# Covering a mixed greasy and acidic patch with a three-helix minibinder

## The surface being covered

The target is a cytoplasmic protein from a Candidatus Melainabacteria bacterium, and the sequence used here may be only one domain of it. The binder is a 74-residue minibinder made of three helices.

Target sequence: MFFLRMMDGDIKTDTAMDHLPAECSKCKRPLCLRQKVMNLTVGNVDELFCLECLGQESDRKAVEVLLTLKGYALSRECFSKEWRRYTTVDDCPDRLGCCPEQCFSQP

Starting binder sequence: PLSPVERVRRAFRELYASLGGLSYEQRIAAVDEQIARLLRELRAEGATPAEERAFATIYQRYRAALEFFRDNPQ

Computed backbone of the complex, before any changes:
């Protein structure tokens, strides 16, 4: 029941994602909602990174980072609610260039 | 070599990381308590209006993240 409108103004939890950076701080690729959620799970707030750049920091493939952080996100209701705003692979803005099979697979 | 905004960014990141063990309400209060000091330091370095707006953006991101967790405890 979250809205961007201020006249319902007592409910502002949607706006956390609206305040987060829209692009990877390293490579400048646009960040989808799930990438923003995954960054929050590891404590990144003002400087966010795409899966590939997160992987470079830990010498891991993007898909390995995804599977780890998806697990963290789905373990908490606040993250899983945001995660589930994408309901099908058609909601993914980069379904040909990212990890759609793993991103939308069942746990 | 850190710019003034990058030093503010680091200060917020380090503060945020240090707040484990506190309730989210206490973490919000801790972030809010540091605002005057950090802004004063930024201004003392000759901050431009654009740099002050960047400060406000960084602060808002950390505060919004903490409010998100406070309002969604599960």

The binder covers a patch of the target with two characters. One part is largely nonpolar: A16, M17, L20, P21, L40, V45 and F79, with H19 and C78 among them. The other is acidic, with D46 and E47 side by side. In the starting design, helix 3 of the binder does most of the covering, while helix 1 brings R9, R13 and Y16 to the region from G43 to E47.

All structures and changes in binding here come from a prediction model's confidence in the interface, not from the lab. Each trial mutates the running best, the strongest predicted design so far, and replaces it only if the prediction improves.

## Around V45 and D46

Trial 1 combines Y16→F and A65→F. In the Y16→F, A65→F variant, the predicted bond with the target is far weaker than in the running best. In the starting design, the binder's Y16 lies against G43 and V45 of the target, and the small A65 also touches V45. With both mutations, the model finds no reliable placement for the binder. Phenylalanine is much bulkier than alanine, so crowding near V45 is a possible cause, but the two changes can't be separated. The starting design stays.

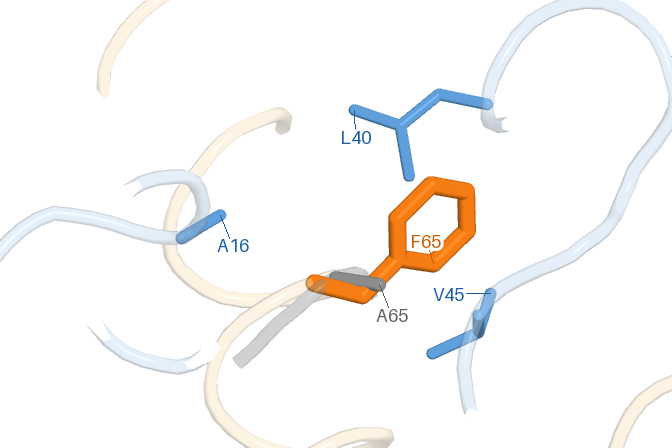
A65→F in the binder, with the old side chain gray, the new one orange, and target residues A16, L40 and V45 blue. In every panel, a dashed line is a polar contact in that particular model; the text follows the consensus of the predictions, so the two can differ.

Trial 2 combines R61→E and A65→S. For the R61→E, A65→S variant, we'd expect binding to be far weaker than the running best's. R61 in helix 3 reaches the target's H19 backbone with a hydrogen bond, pairs its charge with D46, and rests on H19 and P21. Glutamate turns that positive charge negative, so it probably repels D46. The docked arrangement is no longer predicted with confidence, and the starting design is kept.

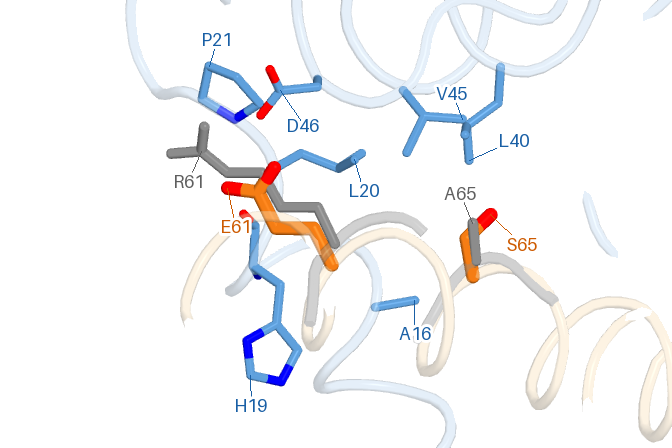
R61→E and A65→S laid onto the earlier design's pose, near target residues H19, P21, V45 and D46.

Trial 3 combines R13→L, R61→S and Y62→N. Predicted binding to the target after R13→L, R61→S and Y62→N: sharply reduced, tentatively. R13 forms a salt bridge with the target's E47, R61 plays the role just described, and Y62 covers V45 and D46. Serine and asparagine are much smaller than the residues they replace, so they likely leave part of this surface uncovered. No dependable pose remains, and the running best is unchanged.

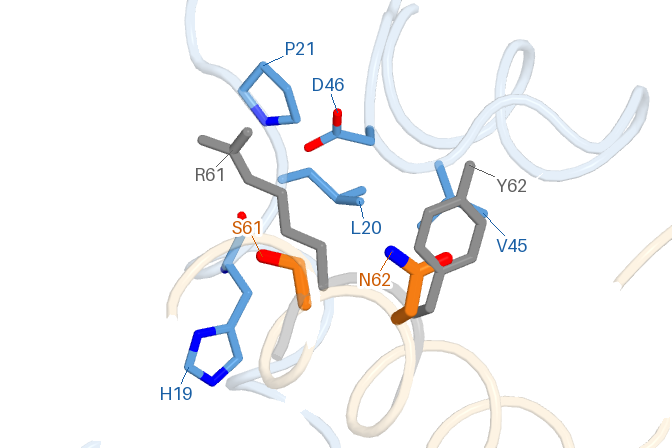
R61→S and Y62→N laid onto the earlier design's pose, near target residues H19, L20, P21, V45 and D46.

## The C78 and F79 side

Trial 4 combines Y16→R, G20→S and F69→M. In the Y16→R, G20→S, F69→M variant, the predicted bond with the target is far weaker than in the running best. Y16 sits on G43 and V45, F69 on the target's R76, C78 and F79, and G20 has no lasting contact. The mutations remove two aromatic side chains from the interface, a plausible cost, though no single one can be blamed. The model loses its grip on the pose, and the design is not carried forward.

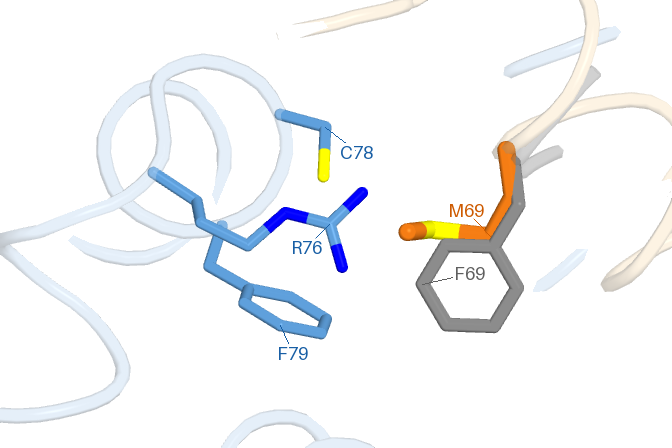
F69→M laid onto the earlier design's pose, near target residues R76, C78 and F79.

Trial 5 combines Q26→E and F68→W. For the Q26→E, F68→W variant, we'd expect binding to be stronger than the running best's. Residue 26 touches nothing on the target before or after. W68 keeps F68's contacts with A16, M17, C78 and F79 but loses E82, while the neighboring F69 lets go of R76. The contact list gets shorter, so it doesn't explain the gain; tryptophan's larger aromatic surface may simply suit this nonpolar area. Both mutations carry forward.

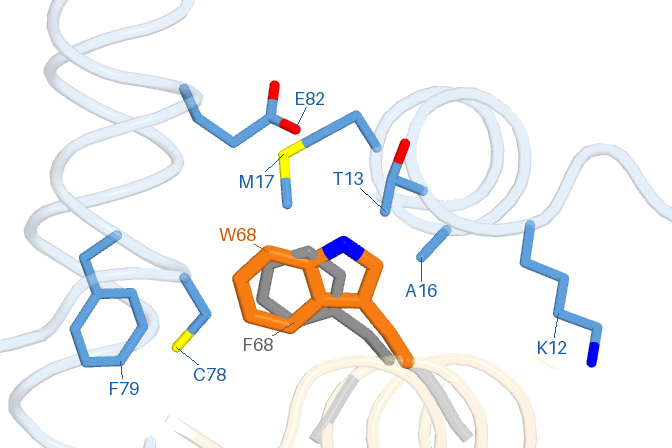
F68→W in the binder, near target residues A16, M17, C78, F79 and E82.

## Helix 3, from D46 to the C-terminal tail

Trial 6 combines I58→E and R61→H. Predicted binding to the target after I58→E and R61→H: sharply reduced, tentatively. I58 rests on D46, and R61 both bonds to the target's backbone and pairs with D46. Glutamate at 58 puts a negative charge beside an aspartate, which is likely unfavorable. The predicted complex loses its definition, and the running best stands.

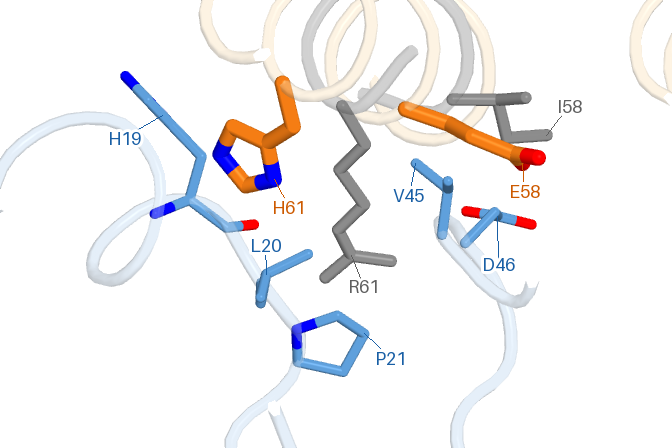
I58→E and R61→H laid onto the earlier design's pose, near target residues H19, L20, P21, V45 and D46.

Trial 7 combines R53→H, Y59→I and N72→S. In the R53→H, Y59→I, N72→S variant, the predicted bond with the target is far weaker than in the running best. R53 and Y59 have no steady contact with the target, and N72 only grazes C78 and K81. These contacts don't explain so large a drop, or the loss of a trustworthy pose. The three mutations are dropped.

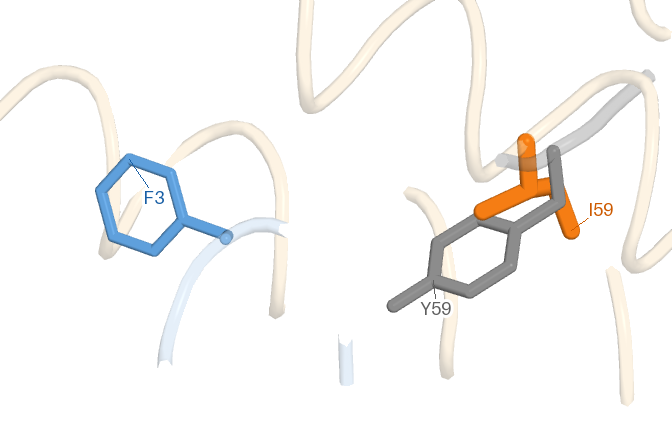
Y59→I in the binder, with target residue F3.

Trial 8 combines A65→V and Q74→N. For the A65→V, Q74→N variant, we'd expect binding to be stronger than the running best's. V65 keeps A65's contact with V45 and adds L40, which W68 now reaches too, and F69 regains R76. In exchange, the backbone hydrogen bond between residue 74 and C78 gives way to looser contact with R76, E77 and C78, and Q60 leaves H19. Valine's extra nonpolar bulk probably helps beside L40 and V45. Both mutations join the running best.

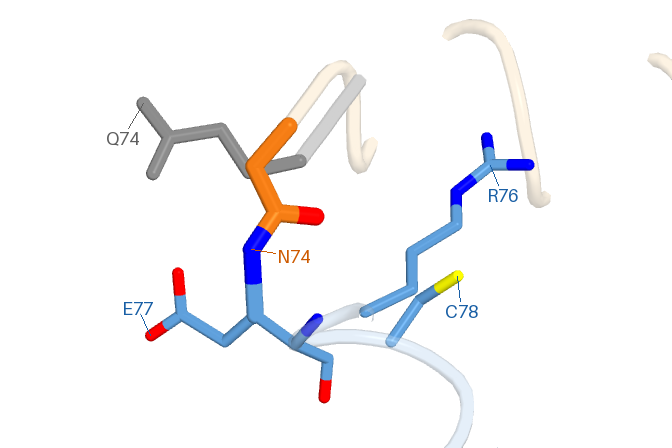
Q74→N in the binder, near target residues R76, E77 and C78.

## Helix 3 over H19, P21 and D46

Trial 9 combines R61→Y, Y62→I and R63→H. Predicted binding to the target after R61→Y, Y62→I and R63→H: sharply reduced, tentatively. R61 and Y62 both work at D46, while R63 has no steady contact. Isoleucine at 62 lacks tyrosine's ring and its polar group, which may matter next to V45 and D46. With no settled pose to inspect, the blame can't be divided, and the running best remains.

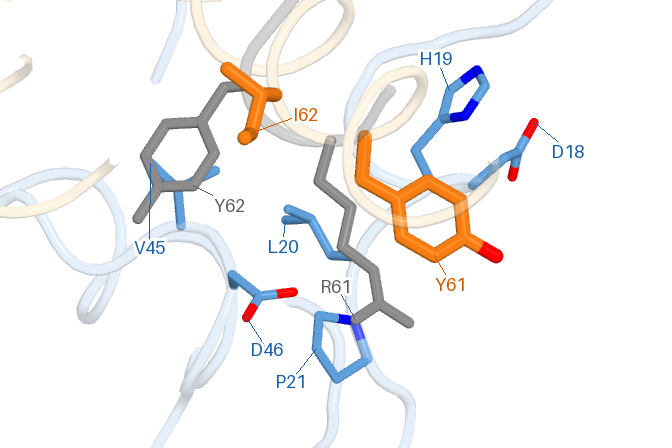
R61→Y and Y62→I laid onto the earlier design's pose, near target residues H19, L20, P21, V45 and D46.

Trial 10 combines S3→T, R61→Y and A64→I. In the S3→T, R61→Y, A64→I variant, the predicted bond with the target is stronger than in the running best. Y61 gives up R61's hydrogen bond and salt bridge but still covers H19, P21 and D46, and adds L20. I64 keeps A64's contact with H19, and residue 3 touches nothing. Meanwhile R9 bonds to the backbone of D46 and pairs with E47, and R13 now pairs with D46. A likely reading is that the helix 1 arginines take over the charge pairing while Y61 supplies nonpolar cover. All three mutations carry forward.

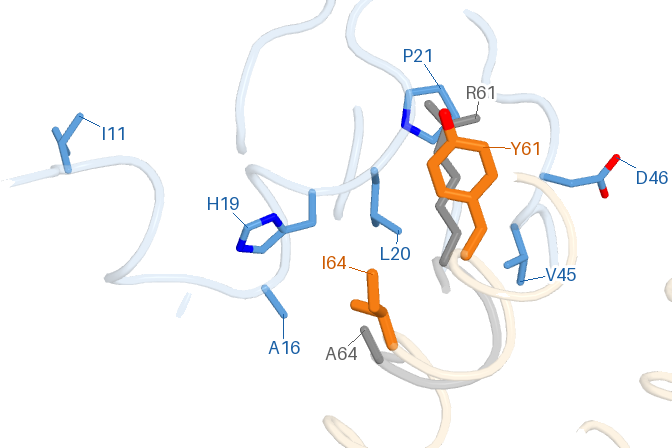
R61→Y and A64→I in the binder, near target residues H19, L20, P21, V45 and D46.

## The helix 1 arginines

Trial 11 combines R9→Q and R13→L. For the R9→Q, R13→L variant, we'd expect binding to be far weaker than the running best's. Both arginines hold salt bridges with D46 and E47, and R9 also bonds to the backbone of D46. Neither replacement keeps a steady contact, the binder shifts, and Y16 loses V45. Removing two positive charges that face two acids is the probable cause. The arginines stay.

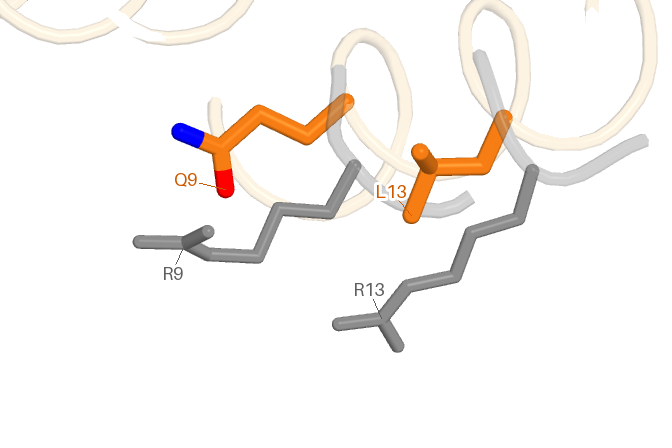
R9→Q and R13→L, with the old binder laid onto the new pose and no target residue close enough to be drawn.

## The aromatic residues facing the target

Trial 12 combines Y16→D and Y61→M. Predicted binding to the target after Y16→D and Y61→M: sharply reduced, tentatively. Y16 covers G43 and V45; Y61 covers H19, L20, P21 and D46. Aspartate is small and charged, a poor match for nonpolar V45. The model can't place this variant securely, and the running best holds.

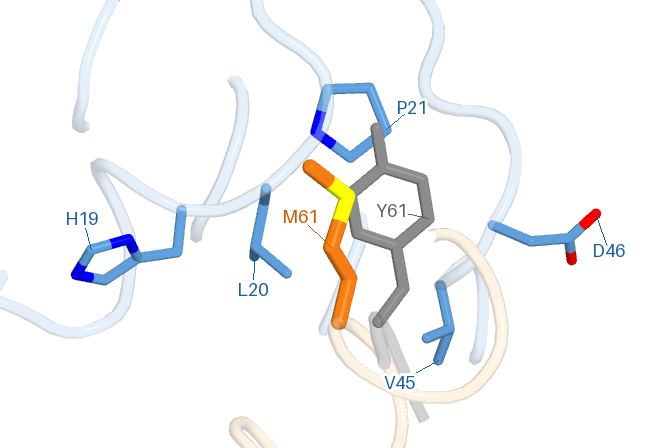
Y61→M laid onto the earlier design's pose, near target residues H19, L20, P21, V45 and D46.

Trial 13 combines Y62→F and F69→Y. In the Y62→F, F69→Y variant, the predicted bond with the target is far weaker than in the running best. Y62 now hydrogen-bonds to D46 as well as covering it and V45, while F69 lies on C78 and F79. Phenylalanine at 62 has no hydroxyl group to keep that bond, which may contribute. The pose becomes unreliable, and neither mutation is kept.

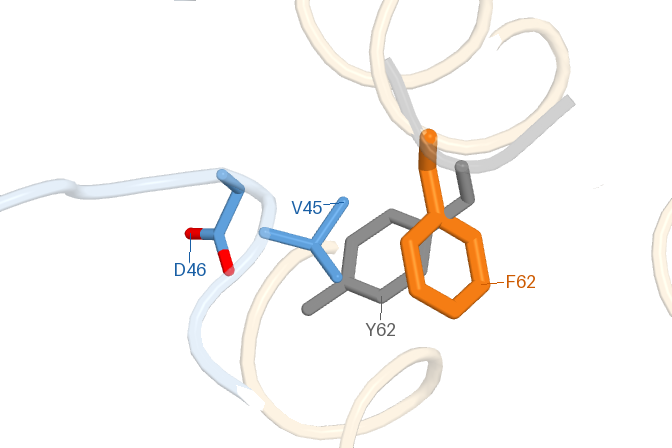
Y62→F laid onto the earlier design's pose, near target residues V45 and D46.

Trial 14 combines Y61→I and F69→G. For the Y61→I, F69→G variant, we'd expect binding to be far weaker than the running best's. Y61 spans H19, L20, P21 and D46, and F69 covers C78 and F79. Glycine has no side chain to cover anything, so a gap at C78 and F79 is likely. The model has no firm answer for where this binder sits, and the running best is retained.

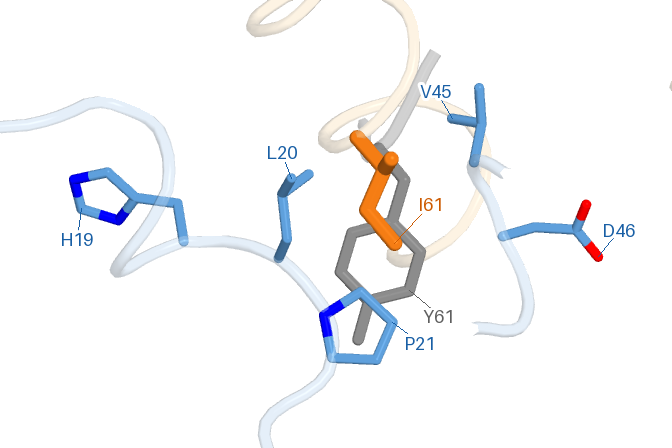
Y61→I laid onto the earlier design's pose, near target residues H19, L20, P21, V45 and D46.

Trial 15 combines Y61→R, Y62→W and F69→M. Predicted binding to the target after Y61→R, Y62→W and F69→M: sharply reduced, tentatively. This time the contacts can be compared. R61 regains a hydrogen bond to the H19 backbone but no longer covers H19 or L20. W62 keeps its hydrogen bond to D46 but not its packing there, and M69 loses C78. R13 drops its salt bridge with D46, and Y16 leaves V45. New contacts, including a hydrogen bond from Y24 to R76, evidently don't compensate; lost nonpolar cover is a reasonable partial explanation. The running best is unchanged.

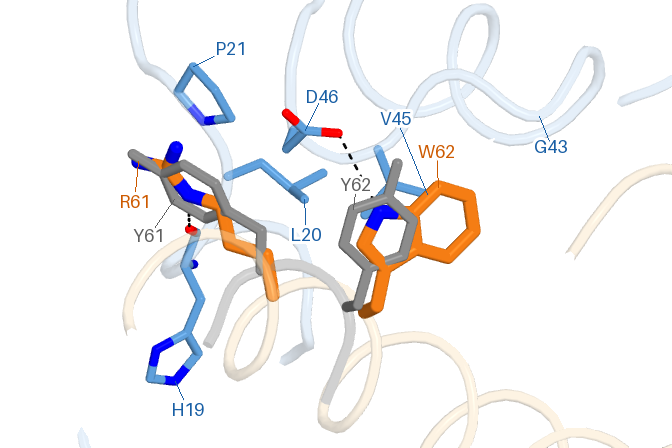
Y61→R and Y62→W in the binder, near target residues H19, L20, P21, G43, V45 and D46.

Trial 16 combines Y62→I and N72→Q. In the Y62→I, N72→Q variant, the predicted bond with the target is far weaker than in the running best. Y62 has its double role at V45 and D46, and N72 touches C78. Isoleucine can't form a side-chain hydrogen bond to D46, a likely part of the loss. No convincing pose survives, and both mutations are set aside.

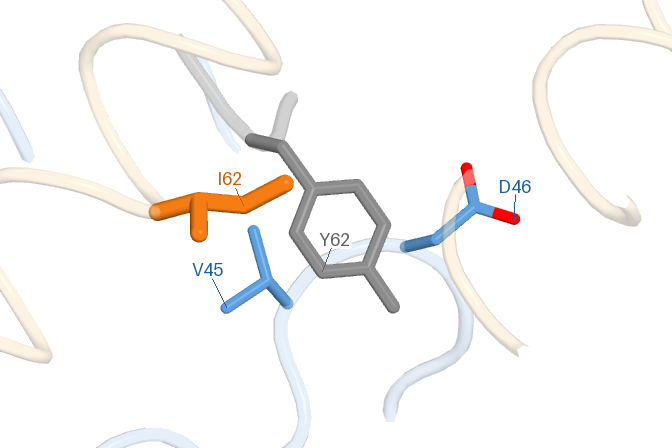
Y62→I in the binder, near target residues V45 and D46.

Trial 17 combines R9→Y, Y62→K and I64→N. For the R9→Y, Y62→K, I64→N variant, we'd expect binding to be far weaker than the running best's. R9 pairs with D46 and E47, Y62 covers V45 and D46, and I64 rests on H19. Tyrosine at 9 lacks arginine's positive charge, so the acids probably lose a partner. The predicted interface falls apart, and the running best stays.

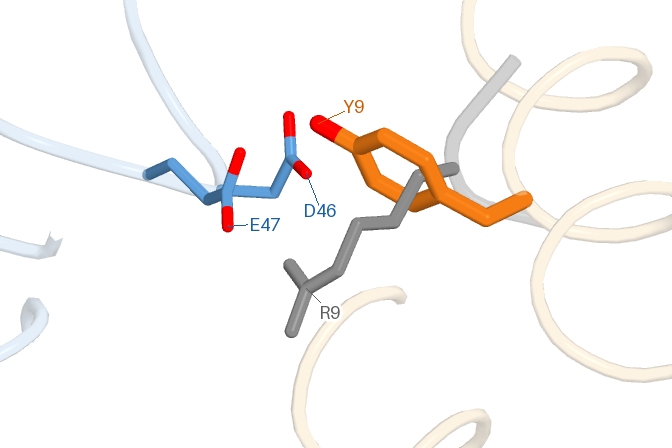
R9→Y laid onto the earlier design's pose, near target residues D46 and E47.

## The whole interface, and what this target wants

The overall best is the design from trial 10. It carries S3→T, Q26→E, R61→Y, A64→I, A65→V, F68→W and Q74→N, and its predicted binding is far stronger than the starting design's.

Final binder sequence: PLTPVERVRRAFRELYASLGGLSYEERIAAVDEQIARLLRELRAEGATPAEERAFATIYQYYRIVLEWFRDNPN

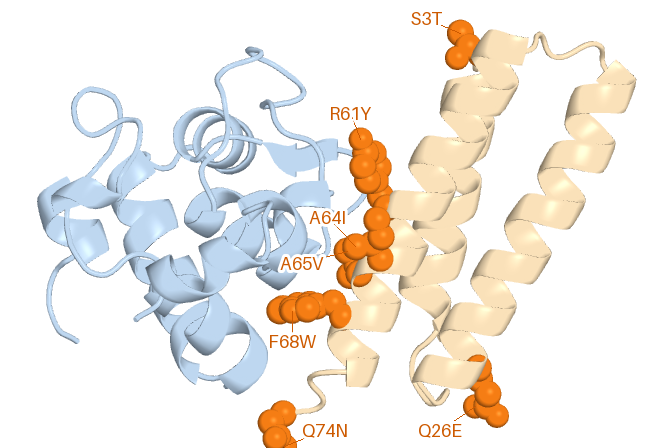
The whole final complex, with the target pale blue, the binder pale orange, and side chains that differ from the start shown as orange spheres.

The predictions favor positive charge opposite D46 and E47. Arginines at 9 and 13 fill that role, and replacing both together costs the interface its contacts there. Acidic side chains near D46 are best avoided: glutamate at 58 or 61 appears only in variants that fare far worse, though always with another mutation.

Position 61 favors a long side chain with broad reach. Arginine serves in the earlier designs and tyrosine in the best one, while serine, histidine, methionine and isoleucine appear only in failed combinations. At 62, tyrosine offers both a ring for V45 and a hydrogen bond to D46; none of the five replacements tried there holds up, though each came with other changes.

The nonpolar surface wants fitted bulk: tryptophan at 68 for A16, M17, L40, C78 and F79, valine at 65 for L40 and V45, and isoleucine at 64 against H19. At 65, phenylalanine may be too large and serine too small and polar. Keeping tyrosine at 16 and phenylalanine at 69 is the safer choice, since every variant that changes either is predicted to bind far more weakly. Because nearly all of these mutations were tested in groups, these remain leanings about each position, not proof.